Design review: a 90-residue minibinder against a cyanobacterial CaMKII association-domain protein

The target is a calcium/calmodulin-dependent protein kinase II association-domain protein from Cyanophyceae, and the sequence used may be one domain of it. The structures here, and every statement about better or worse binding, come from computation; nothing was measured.

Target sequence: MPSADAVEALGTAWGKALASRDPHKIHALYDKEAVLLATFTNELDTPTEIHNYFVGLTKREGLQVQFDEQNIRILDNDTATNSGLYTFSFIENGKRVFVPARYTFVYAKRGNDWLIVEHHSSVRPEKTDAKSVQK

Starting design: MDVVFADAHRLDDGEVYYRIRRGAEHYVEWIRRILEEEGIENAQIRSEQRGDRLYIYVEHDGRIEVFPFYLSRRFRRRRRRRRRRRRRRQ

Predicted complex (target, then binder):
């Protein structure tokens, strides 16, 4: 059984890979048959689609992510999930912006590695008033 | 850092097994690191929490920017139906 700390470390590694802005480092964390459901695009279920998504995402200057809430489940020796809230930050039009989002990661053990087999991410809507997300 | 414990078995109300969430100090440190990376020195950082919103004020060169965040207040919202409370790690 993986520990909760070990599953949290997978999320930390993903955040560090994003901050490196190297799409190869990010993509290396995904299983070759992974599915990525990103906010404004179709399902990404090929290595090329997933890689190209991160090529685009990593063009954002100062890209970072911080996890706001993590809900970790240990399903068995080879399967774990992490779902919750994280916030992206990057520079847009010369200003630092923060974009809260909702996520689910499904991890599976492949040999000695834990890889992302499913990832869903969506922008968190503003819940306290009727206005939509700005920008 | 907020630390969440979880029961290893499923609870009726769908309680999660492990939860980690961040308090105000986590966001203040994040803002401080961002300012360092951008080369901004001598900024004053203050925070104010109102309910589940955290407002971080960054004052630099006579200007103030405000960065709002959400803080999750929910750790566990239910009473254990069964509560066994004893020593779970028993």
């Amino acid at each position: 059984m993986p520990s909760a700390d070990a599953v949290e470390a997978l999320g930390t590694a993903w955040g560090k890979a994003l901050a490196s802005r190297d799409p190869h480092k990010i993509h290396a964390l995904y299983d070759k048959e992974a599915v990525l459901l990103a906010t404004f695009t179709n399902e990404l279920d090929t290595p090329t689609e997933i890689h190209n998504y991160f090529v685009g995402l990593t063009k954002r200057e100062g890209l970072q992510v911080q996890f706001d809430e993590q809900n970790i489940r240990i399903l068995d020796n080879d399967t774990a999930t992490n779902s919750g809230l994280y916030t992206f930050s990057f520079i847009e039009n010369g200003k630092r912006v923060f974009v809260p989002a909702r996520y689910t990661f499904v991890y599976a053990k492949r040999g000695n590695d834990w890889l992302i087999v499913e990832h869903h991410s969506s922008v968190r809507p503003e819940k306290t008033d009727a206005k939509s997300v700005q920008k | 850092m907020d630390v969440v414990f979880a029961d290893a078995h499923r609870l009726d109300d769908g309680e999660v097994y492990y939860r980690i969430r961040r308090g105000a100090e986590h966001y203040v440190e994040w803002i401080r690191r961002i300012l360092e990376e951008e080369g901004i020195e001598n900024a004053q950082i203050r925070s104010e929490q109102r309910g589940d919103r955290l407002y971080i004020y960054v004052e630099h060169d006579g200007r103030i920017e405000v960065f709002p965040f959400y803080l999750s207040r929910r750790f566990r919202r239910r009473r254990r139906r069964r509560r066994r409370r004893r020593r779970r790690r028993q």

In its modelled pose, the starting design laid its first strand along a target strand, pairing backbone to backbone with Ile72, Gln70 and Asp68. Near that edge, Arg22 formed a salt bridge with target Glu8. The binder's first helix crossed the neighboring sheet, with Trp30 over Gln66, Thr87, Ser89 and Phe98, Tyr27 hydrogen-bonded to Asp68, and Glu38 paired with Arg96. From the fourth strand, Phe67 and Phe69 covered Phe98, while Tyr70 reached the loop at Arg124 and Glu126. Each variant below was built on the best design so far, called the template.

The first variant combined E15N + R22K + F69H. It was expected to reduce affinity by a wide margin, so the template stayed as it was. Glu15, in a loop, had only grazed target Arg73; Arg22 bridged Glu8 and lay on Asp68; Phe69 covered Phe98. The model gave no reliable placement for the variant, so its new contacts cannot be read. One plausible cause is the more polar histidine replacing phenylalanine against Phe98, but the three replacements were not separated.

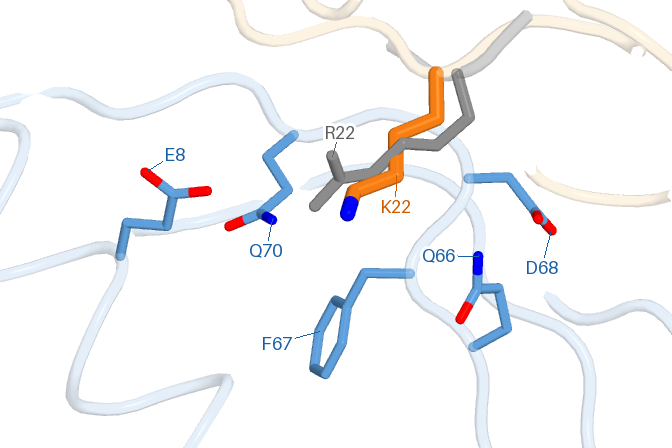
Close-up of R22K near target Glu8, Gln66 and Asp68, with the old side chain gray, the new one orange and the target blue. Only one of the repeated predictions is pictured each time, with dashes for its possible hydrogen bonds; the text counts only contacts that most of the models share.

Next came F67Y + Y70R, both on the fourth strand. This variant was expected to enhance affinity and became the template. Tyr67 kept the aromatic contact with target Phe98. At position 70, tyrosine had touched Arg124 and Glu126; arginine stayed against Arg124 despite the like charge, and its side chain hydrogen-bonded to the backbone of Pro125 and Glu126. Those polar bonds probably outweighed the repulsion, though either replacement could have contributed.

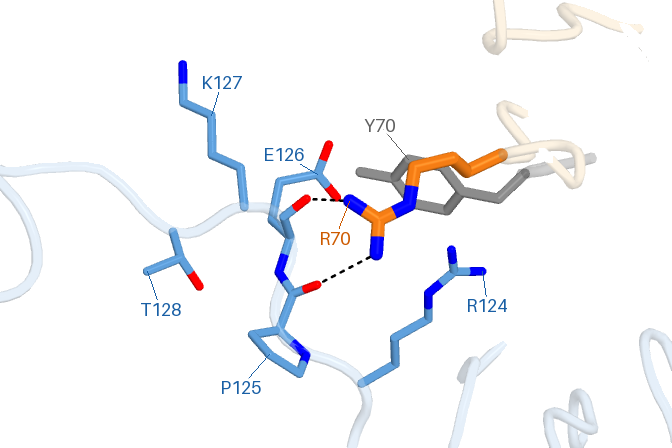
Close-up of Y70R beside target Arg124, Pro125 and Glu126.

L11K + H26A + Y27F followed. Affinity was expected to fall severely, and the template was kept. Leu11, in a loop, made only slight contact with target Arg73. On the helix, His26 packed against and hydrogen-bonded to Gln66, and Tyr27 did the same with Asp68. No dependable pose emerged. Alanine and phenylalanine both lack the polar groups that made those bonds, which may explain part of the loss.

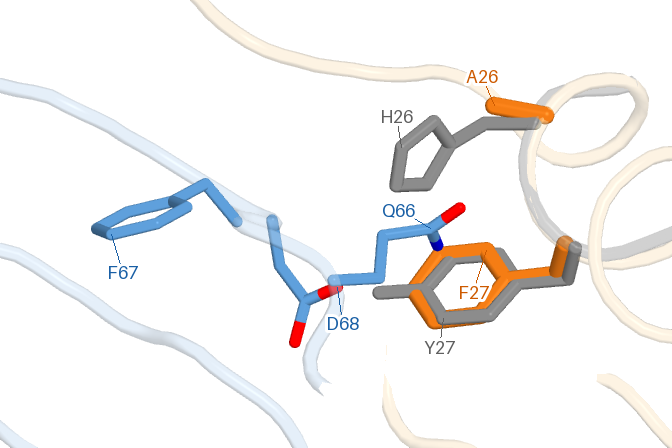
Close-up of Y27F and H26A near target Gln66, Phe67 and Asp68.

Y18R + I20K + S72P changed two first-strand residues and one loop residue. The variant was expected to enhance affinity, and all three replacements were carried forward. Tyr18 had rested on target Ala4 and Ile72; Arg18 formed salt bridges with Asp5 and Glu8 while keeping its backbone pairing with Ile72. Lys20 also bridged Glu8, and Pro72 settled against Asp68, Glu69 and Leu85, where serine had made little contact. Arg22 lost its own bridge to Glu8, and His26 let go of Gln66. Positive charge facing an acidic patch is a likely contributor.

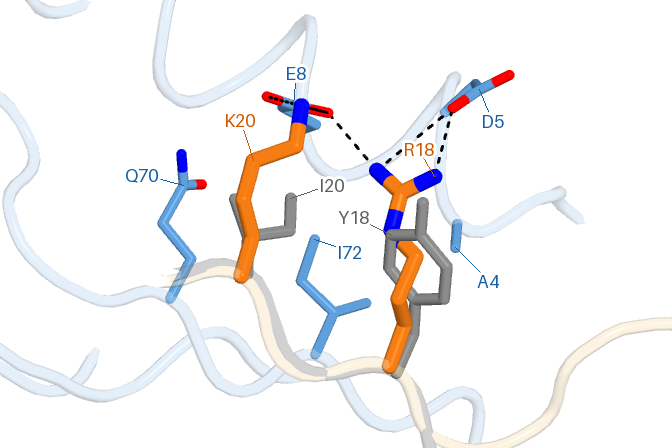
Close-up of Y18R and I20K near target Ala4, Asp5, Glu8 and Ile72.

V16E + R22L + E37D was then tried, and affinity was expected to stay about the same; the template did not change. Glu16 kept the backbone pairing with target Ile74. Leu22 held its backbone bond to Asp68 and added packing on Gln66. Asp37, on the helix, lost the hydrogen bond that glutamate had made to Gln64, perhaps because its side chain is shorter. Arg19 also lost its bond to Asn71, so gains and losses may have offset each other.

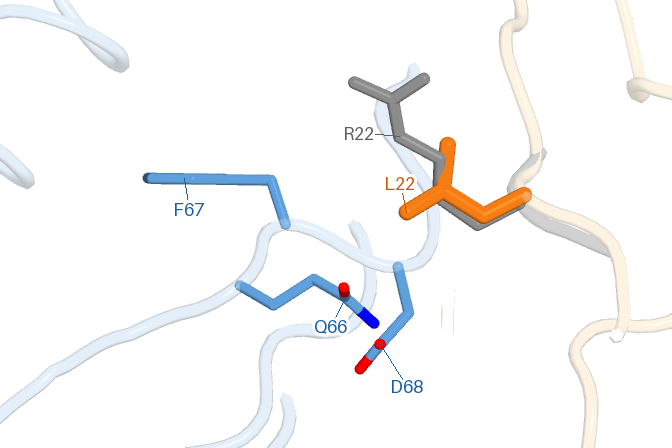
Close-up of R22L near target Gln66, Phe67 and Asp68.

With V16K + R18L, affinity was expected to drop sharply, and the template stood. Lys16 gave up the backbone bond to target Ile74 and sat near Arg73, a like charge. Leu18 lost the salt bridges to Asp5 and Glu8 and turned to Glu69, while Tyr17 took over the pairing with Ile72. An uncharged side chain cannot replace arginine's ionic contacts, a probable part of the loss alongside the charge clash at 16.

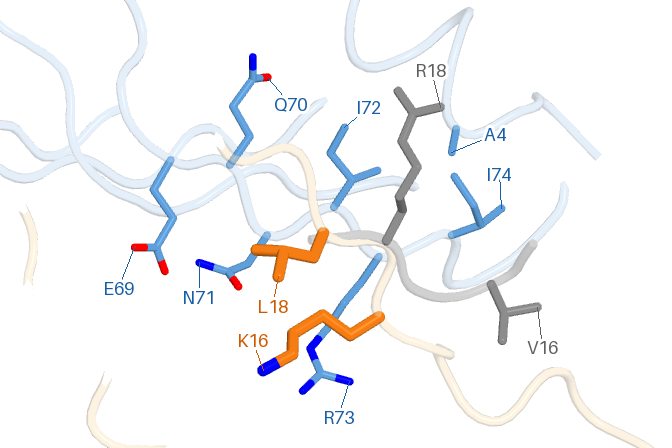
Close-up of R18L and V16K near target Ala4, Glu69, Ile72, Arg73 and Ile74.

R21A + R70K + L71M was expected to reduce affinity, so nothing was carried forward. Arg21, on the first strand, had formed a salt bridge with target Glu69; alanine cannot, and it moved to Asp68. Lys70 remained near Arg124 but lost the hydrogen bonds arginine had made there and to the backbone of Pro125. Residue 71, in a loop, had little contact before and none afterward. The whole pose shifted, which blurs the blame, but the missing charge pair at 21 is a reasonable suspect.

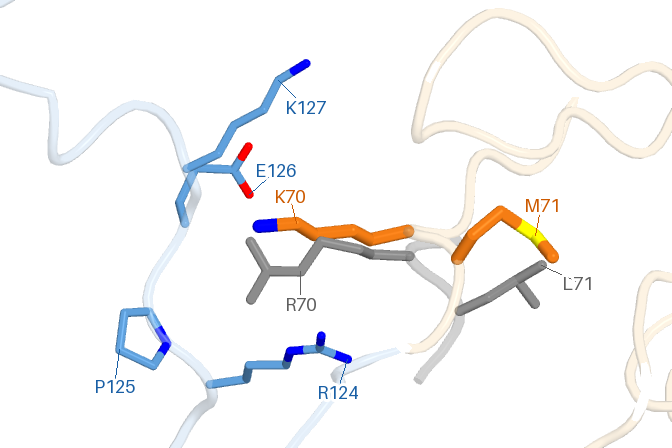
Close-up of R70K and L71M near target Arg124, Pro125 and Glu126.

The variant R21H + H26Q was likewise expected to reduce affinity, leaving the template in place. His21 lost the salt bridge to target Glu69 and lay on Asp68 instead. Gln26 gained packing on Gln66 and a hydrogen bond to the backbone of Phe67, yet the pose shifted and Val16 lost its pairing with Ile74. The new helix contacts apparently did not repay what the strand gave up.

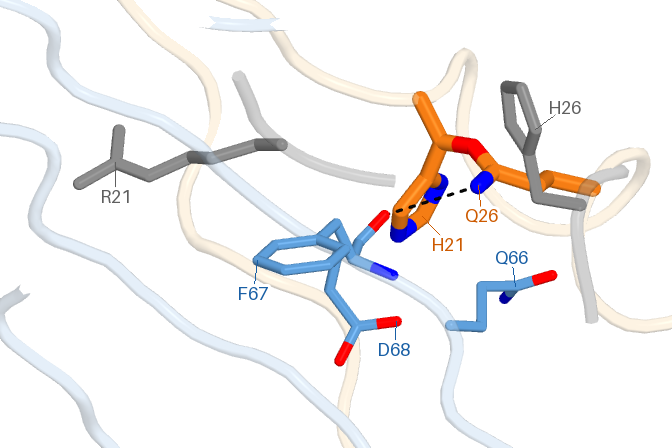
Close-up of R21H and H26Q near target Gln66, Phe67 and Asp68, with the old binder laid onto the new pose.

Y17Q + R19T + Y27N came next, and a very large loss of affinity was expected; the template remained. Tyr17 had packed on target Asn71 and Arg73 and hydrogen-bonded to Asn71, a residue Arg19 also bonded. Tyr27 held Asp68 from the helix. The model could not place this variant with confidence. Three smaller side chains replaced three that made real contacts, which may be why, though no single one can be blamed.

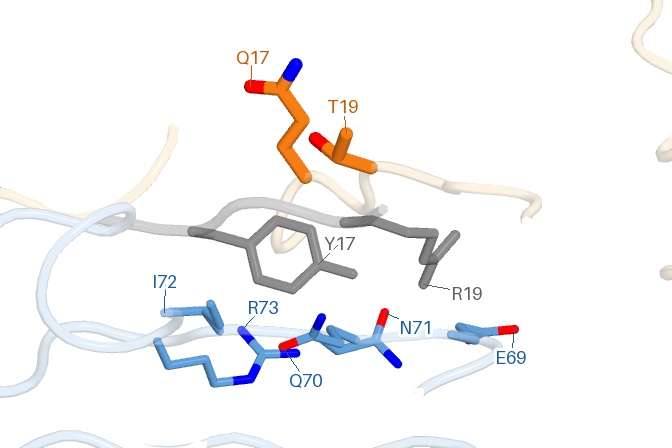
Close-up of R19T and Y17Q near target Asn71, Ile72 and Arg73, with the variant laid onto the earlier design's pose.

Y67M + F69W + R70Y altered three neighbors on the fourth strand. It was expected to reduce affinity greatly, and the template was retained. Met67 kept target Phe98 but lost Arg96, and Trp69 still covered Phe98. Tyr70 moved to Glu126, giving up arginine's hydrogen bonds to Arg124 and Pro125. The pose also shifted along the first strand. Losing those polar bonds could account for some of the drop, but the trial does not isolate it.

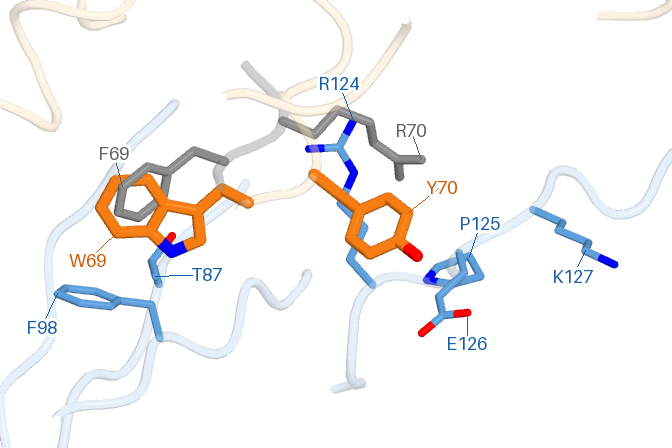
Close-up of R70Y and F69W near target Phe98, Arg124, Pro125 and Glu126.

R18Q + R70K + L71P was expected to reduce affinity, and the template was unchanged. Gln18 hydrogen-bonded to target Asn71 but lost the salt bridges to Asp5 and Glu8 and the backbone pairing with Ile72. Lys70 kept its backbone bond to Arg124 but not the side-chain bond to the backbone of Pro125. Pro71 touched Arg124 as lightly as leucine had. Glutamine is polar but uncharged, so it would be a weak substitute beside acidic residues.

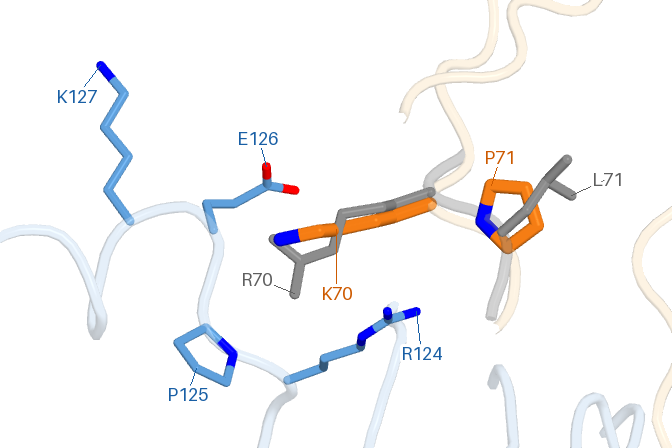
Close-up of R70K and L71P near target Arg124, Pro125 and Glu126.

For V16E + P72F + R73K, affinity was expected to fall heavily; the template was kept. Val16 had paired with target Ile74 through its backbone, Pro72 had lain against Asp68, Glu69 and Leu85, and the binder's Arg73 had brushed Glu69. The variant had no trustworthy pose. Phenylalanine is much bulkier than proline and may not have fitted the same spot, but that remains a guess.

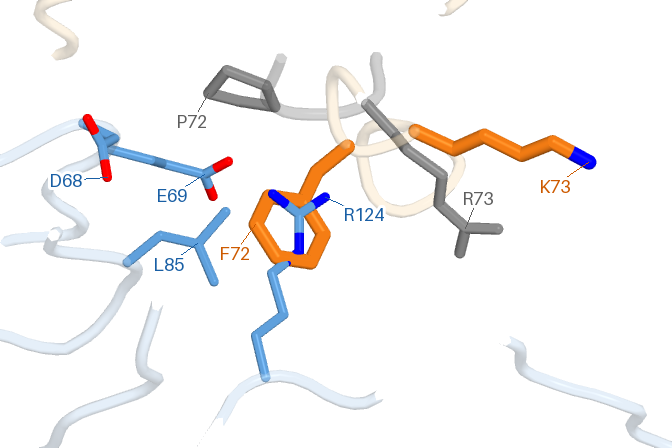
Close-up of P72F and R73K near target Asp68, Glu69 and Leu85, with the variant laid onto the earlier design's pose.

Y17V + K20I + R22L was expected to enhance affinity, and it became the new template. Val17 gave up tyrosine's contacts with target Asn71 and Arg73, but paired with Ile72 through its backbone and packed on Ile72 and Ile74. Ile20 traded lysine's bridge to Glu8 for packing on Glu8 and Gln70. Leu22 again lay on Gln66 and Asp68. Val16 moved onto Asn71 and Arg73, and Gly14 gained a backbone bond to Arg73. Apolar side chains matching Ile72 and Ile74 may have helped, but the effect belongs to the set.

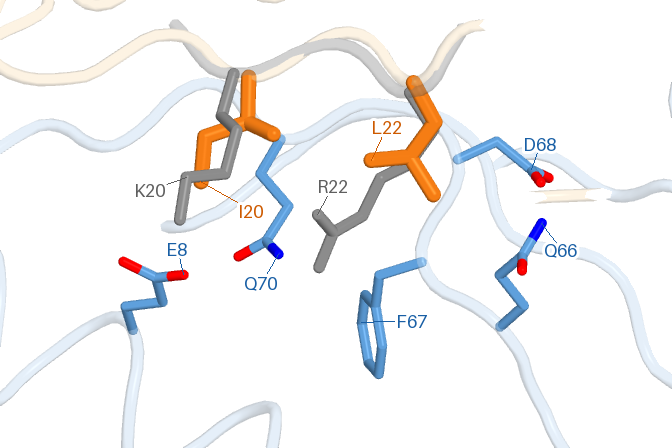
Close-up of K20I and R22L near target Glu8, Gln66, Asp68 and Gln70.

D7E + E15I + V16E was expected to reduce affinity, so the template held. Residue 7 had no steady contact in either form. Ile15 packed on target Leu75, and Glu16 paired with Ile74 through its backbone. In exchange, Val17 lost its pairing with Ile72 and Gly14 its bond to Arg73. That disturbed strand edge probably cost more than the new contacts returned.

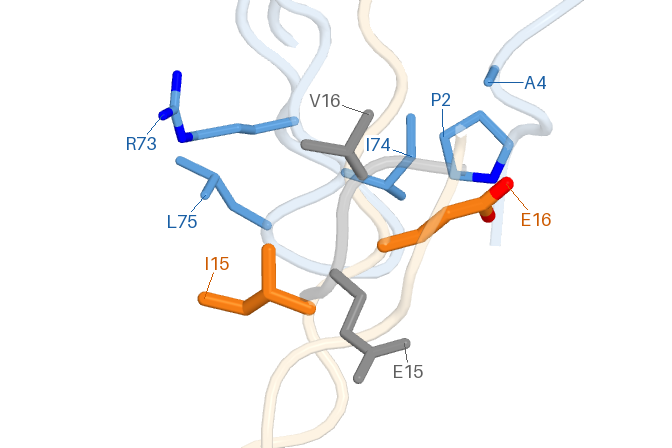
Close-up of V16E and E15I near target Arg73, Ile74 and Leu75, with the old binder laid onto the new pose.

V16E + E36R + N42D was also expected to reduce affinity, and the template stood. Helix residue 36 and loop residue 42 had no steady target contact before or after. Glu16 paired with target Ile74, and Glu15 gained a salt bridge to Arg73, yet Val17 again lost Ile72. With the other two sites away from the interface, position 16 is the likelier source of the loss.

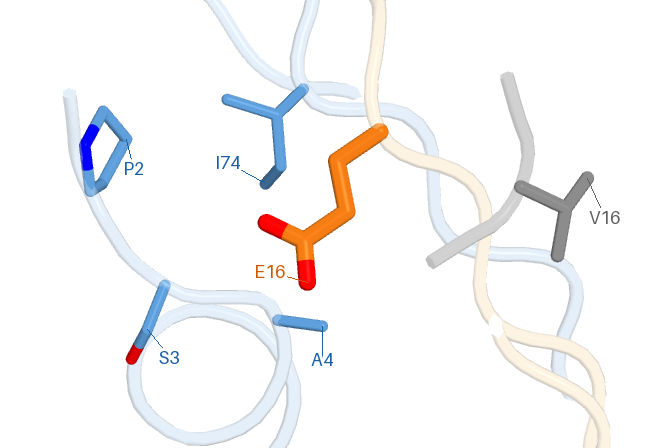
Close-up of V16E near target Ala4 and Ile74, with the old binder laid onto the new pose.

E38T + L71F + P72G was expected to reduce affinity drastically; no replacement was kept. Glu38, on the helix, lost its salt bridge to target Arg96, which uncharged threonine cannot form. Phe71 gained a backbone hydrogen bond to Arg124, while Gly72 kept only faint contact where proline had packed on Asp68 and Glu69. Both losses may matter.

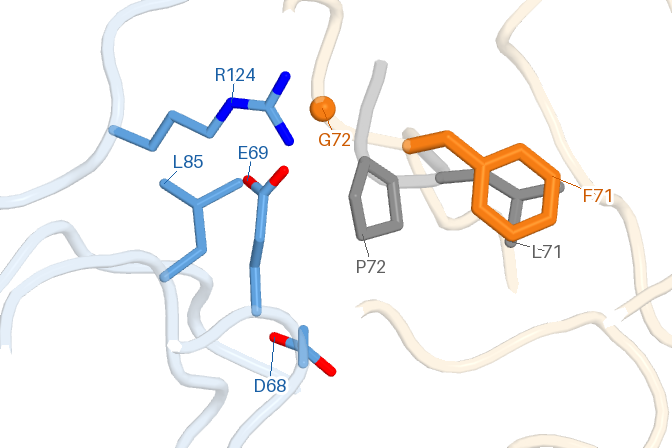
Close-up of P72G and L71F near target Asp68, Glu69, Leu85 and Arg124.

F5Y + V16E was another variant expected to reduce affinity, and the template did not move. Residue 5, in a loop, had no steady contact in either form. Glu16 brought the pattern already seen: pairing with target Ile74, a bridge from Glu15 to Arg73, and loss of Val17 from Ile72. The added charge attraction seemingly did not make up for that lost pairing.

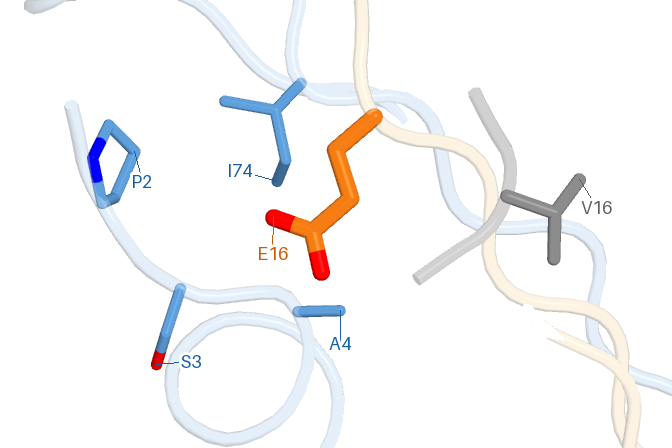
Close-up of V16E near target Ala4 and Ile74, with the old binder laid onto the new pose.

A6V + I64E was expected to leave affinity about the same, and the template was kept. Loop residue 6 and fourth-strand residue 64 had no steady target contact before or after, which fits the flat result.

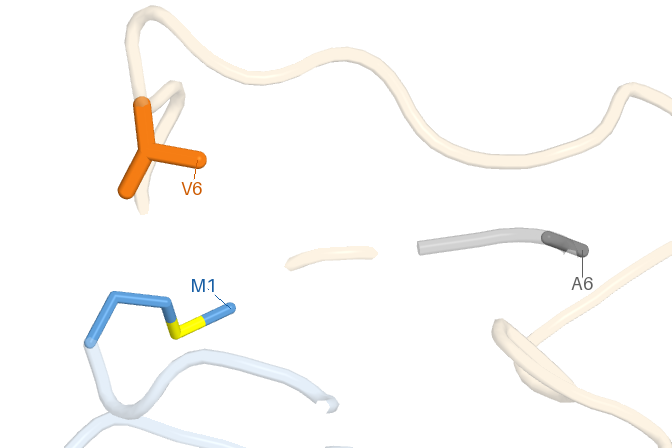
Close-up of A6V near target Met1, with the old binder laid onto the new pose.

The best design overall was therefore the Y17V + K20I + R22L variant, which also carried Tyr67, Arg70, Arg18 and Pro72 from earlier rounds. Its predicted affinity was far better than the starting design's, and its modelled pose was confident.

Final design: MDVVFADAHRLDDGEVVRRIRLGAEHYVEWIRRILEEEGIENAQIRSEQRGDRLYIYVEHDGRIEVYPFRLPRRFRRRRRRRRRRRRRRQ

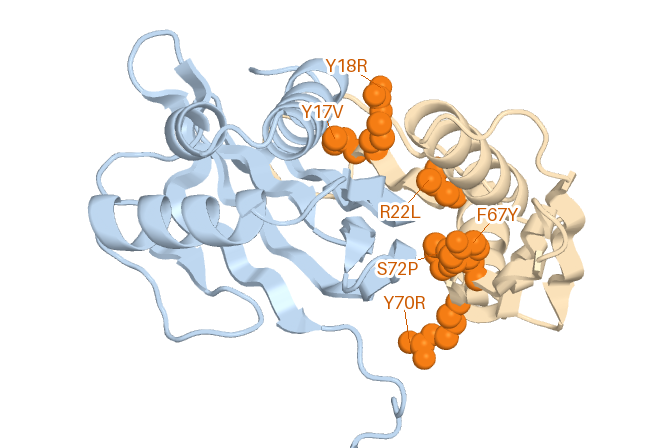
The whole final complex, with the target pale blue, the binder pale orange and the side chains that differ from the start shown as orange spheres.

What the predictions favor for this target is a first strand that pairs closely with target residues 68 to 72 and carries charge where the target is acidic. Position 18 favors arginine, facing Asp5 and Glu8; leucine and glutamine both appeared in poorer variants. Position 21 favors arginine for Glu69, since alanine and histidine each came with a loss. Valine at 17 and isoleucine at 20 suit the final strand, although lysine at 20 also served in an improved variant. Leucine at 22 was tolerated once and part of a gain once. Position 16 is best left as valine: glutamate was neutral in one early combination, but accompanied losses in every later one, and lysine fared badly.

On the helix, the predictions favor keeping Trp30 over the sheet around Phe98, Tyr27 on Asp68 and Glu38 opposite Arg96. Trp30 was never varied, and the evidence for the other two comes from combinations. On the fourth strand, aromatic residues at 67 and 69 suit Phe98, though tryptophan at 69 appeared in a poor variant. Arginine at 70 did better than lysine or a return to tyrosine, always alongside other changes. Proline at 72 is favored over phenylalanine or glycine, with the same caution. The things to avoid are removing charges that face Asp5, Glu8, Glu69 or Arg96, and disturbing the backbone pairing with Ile72. Changes at positions 6 and 64, which have no steady contact, offer little to gain.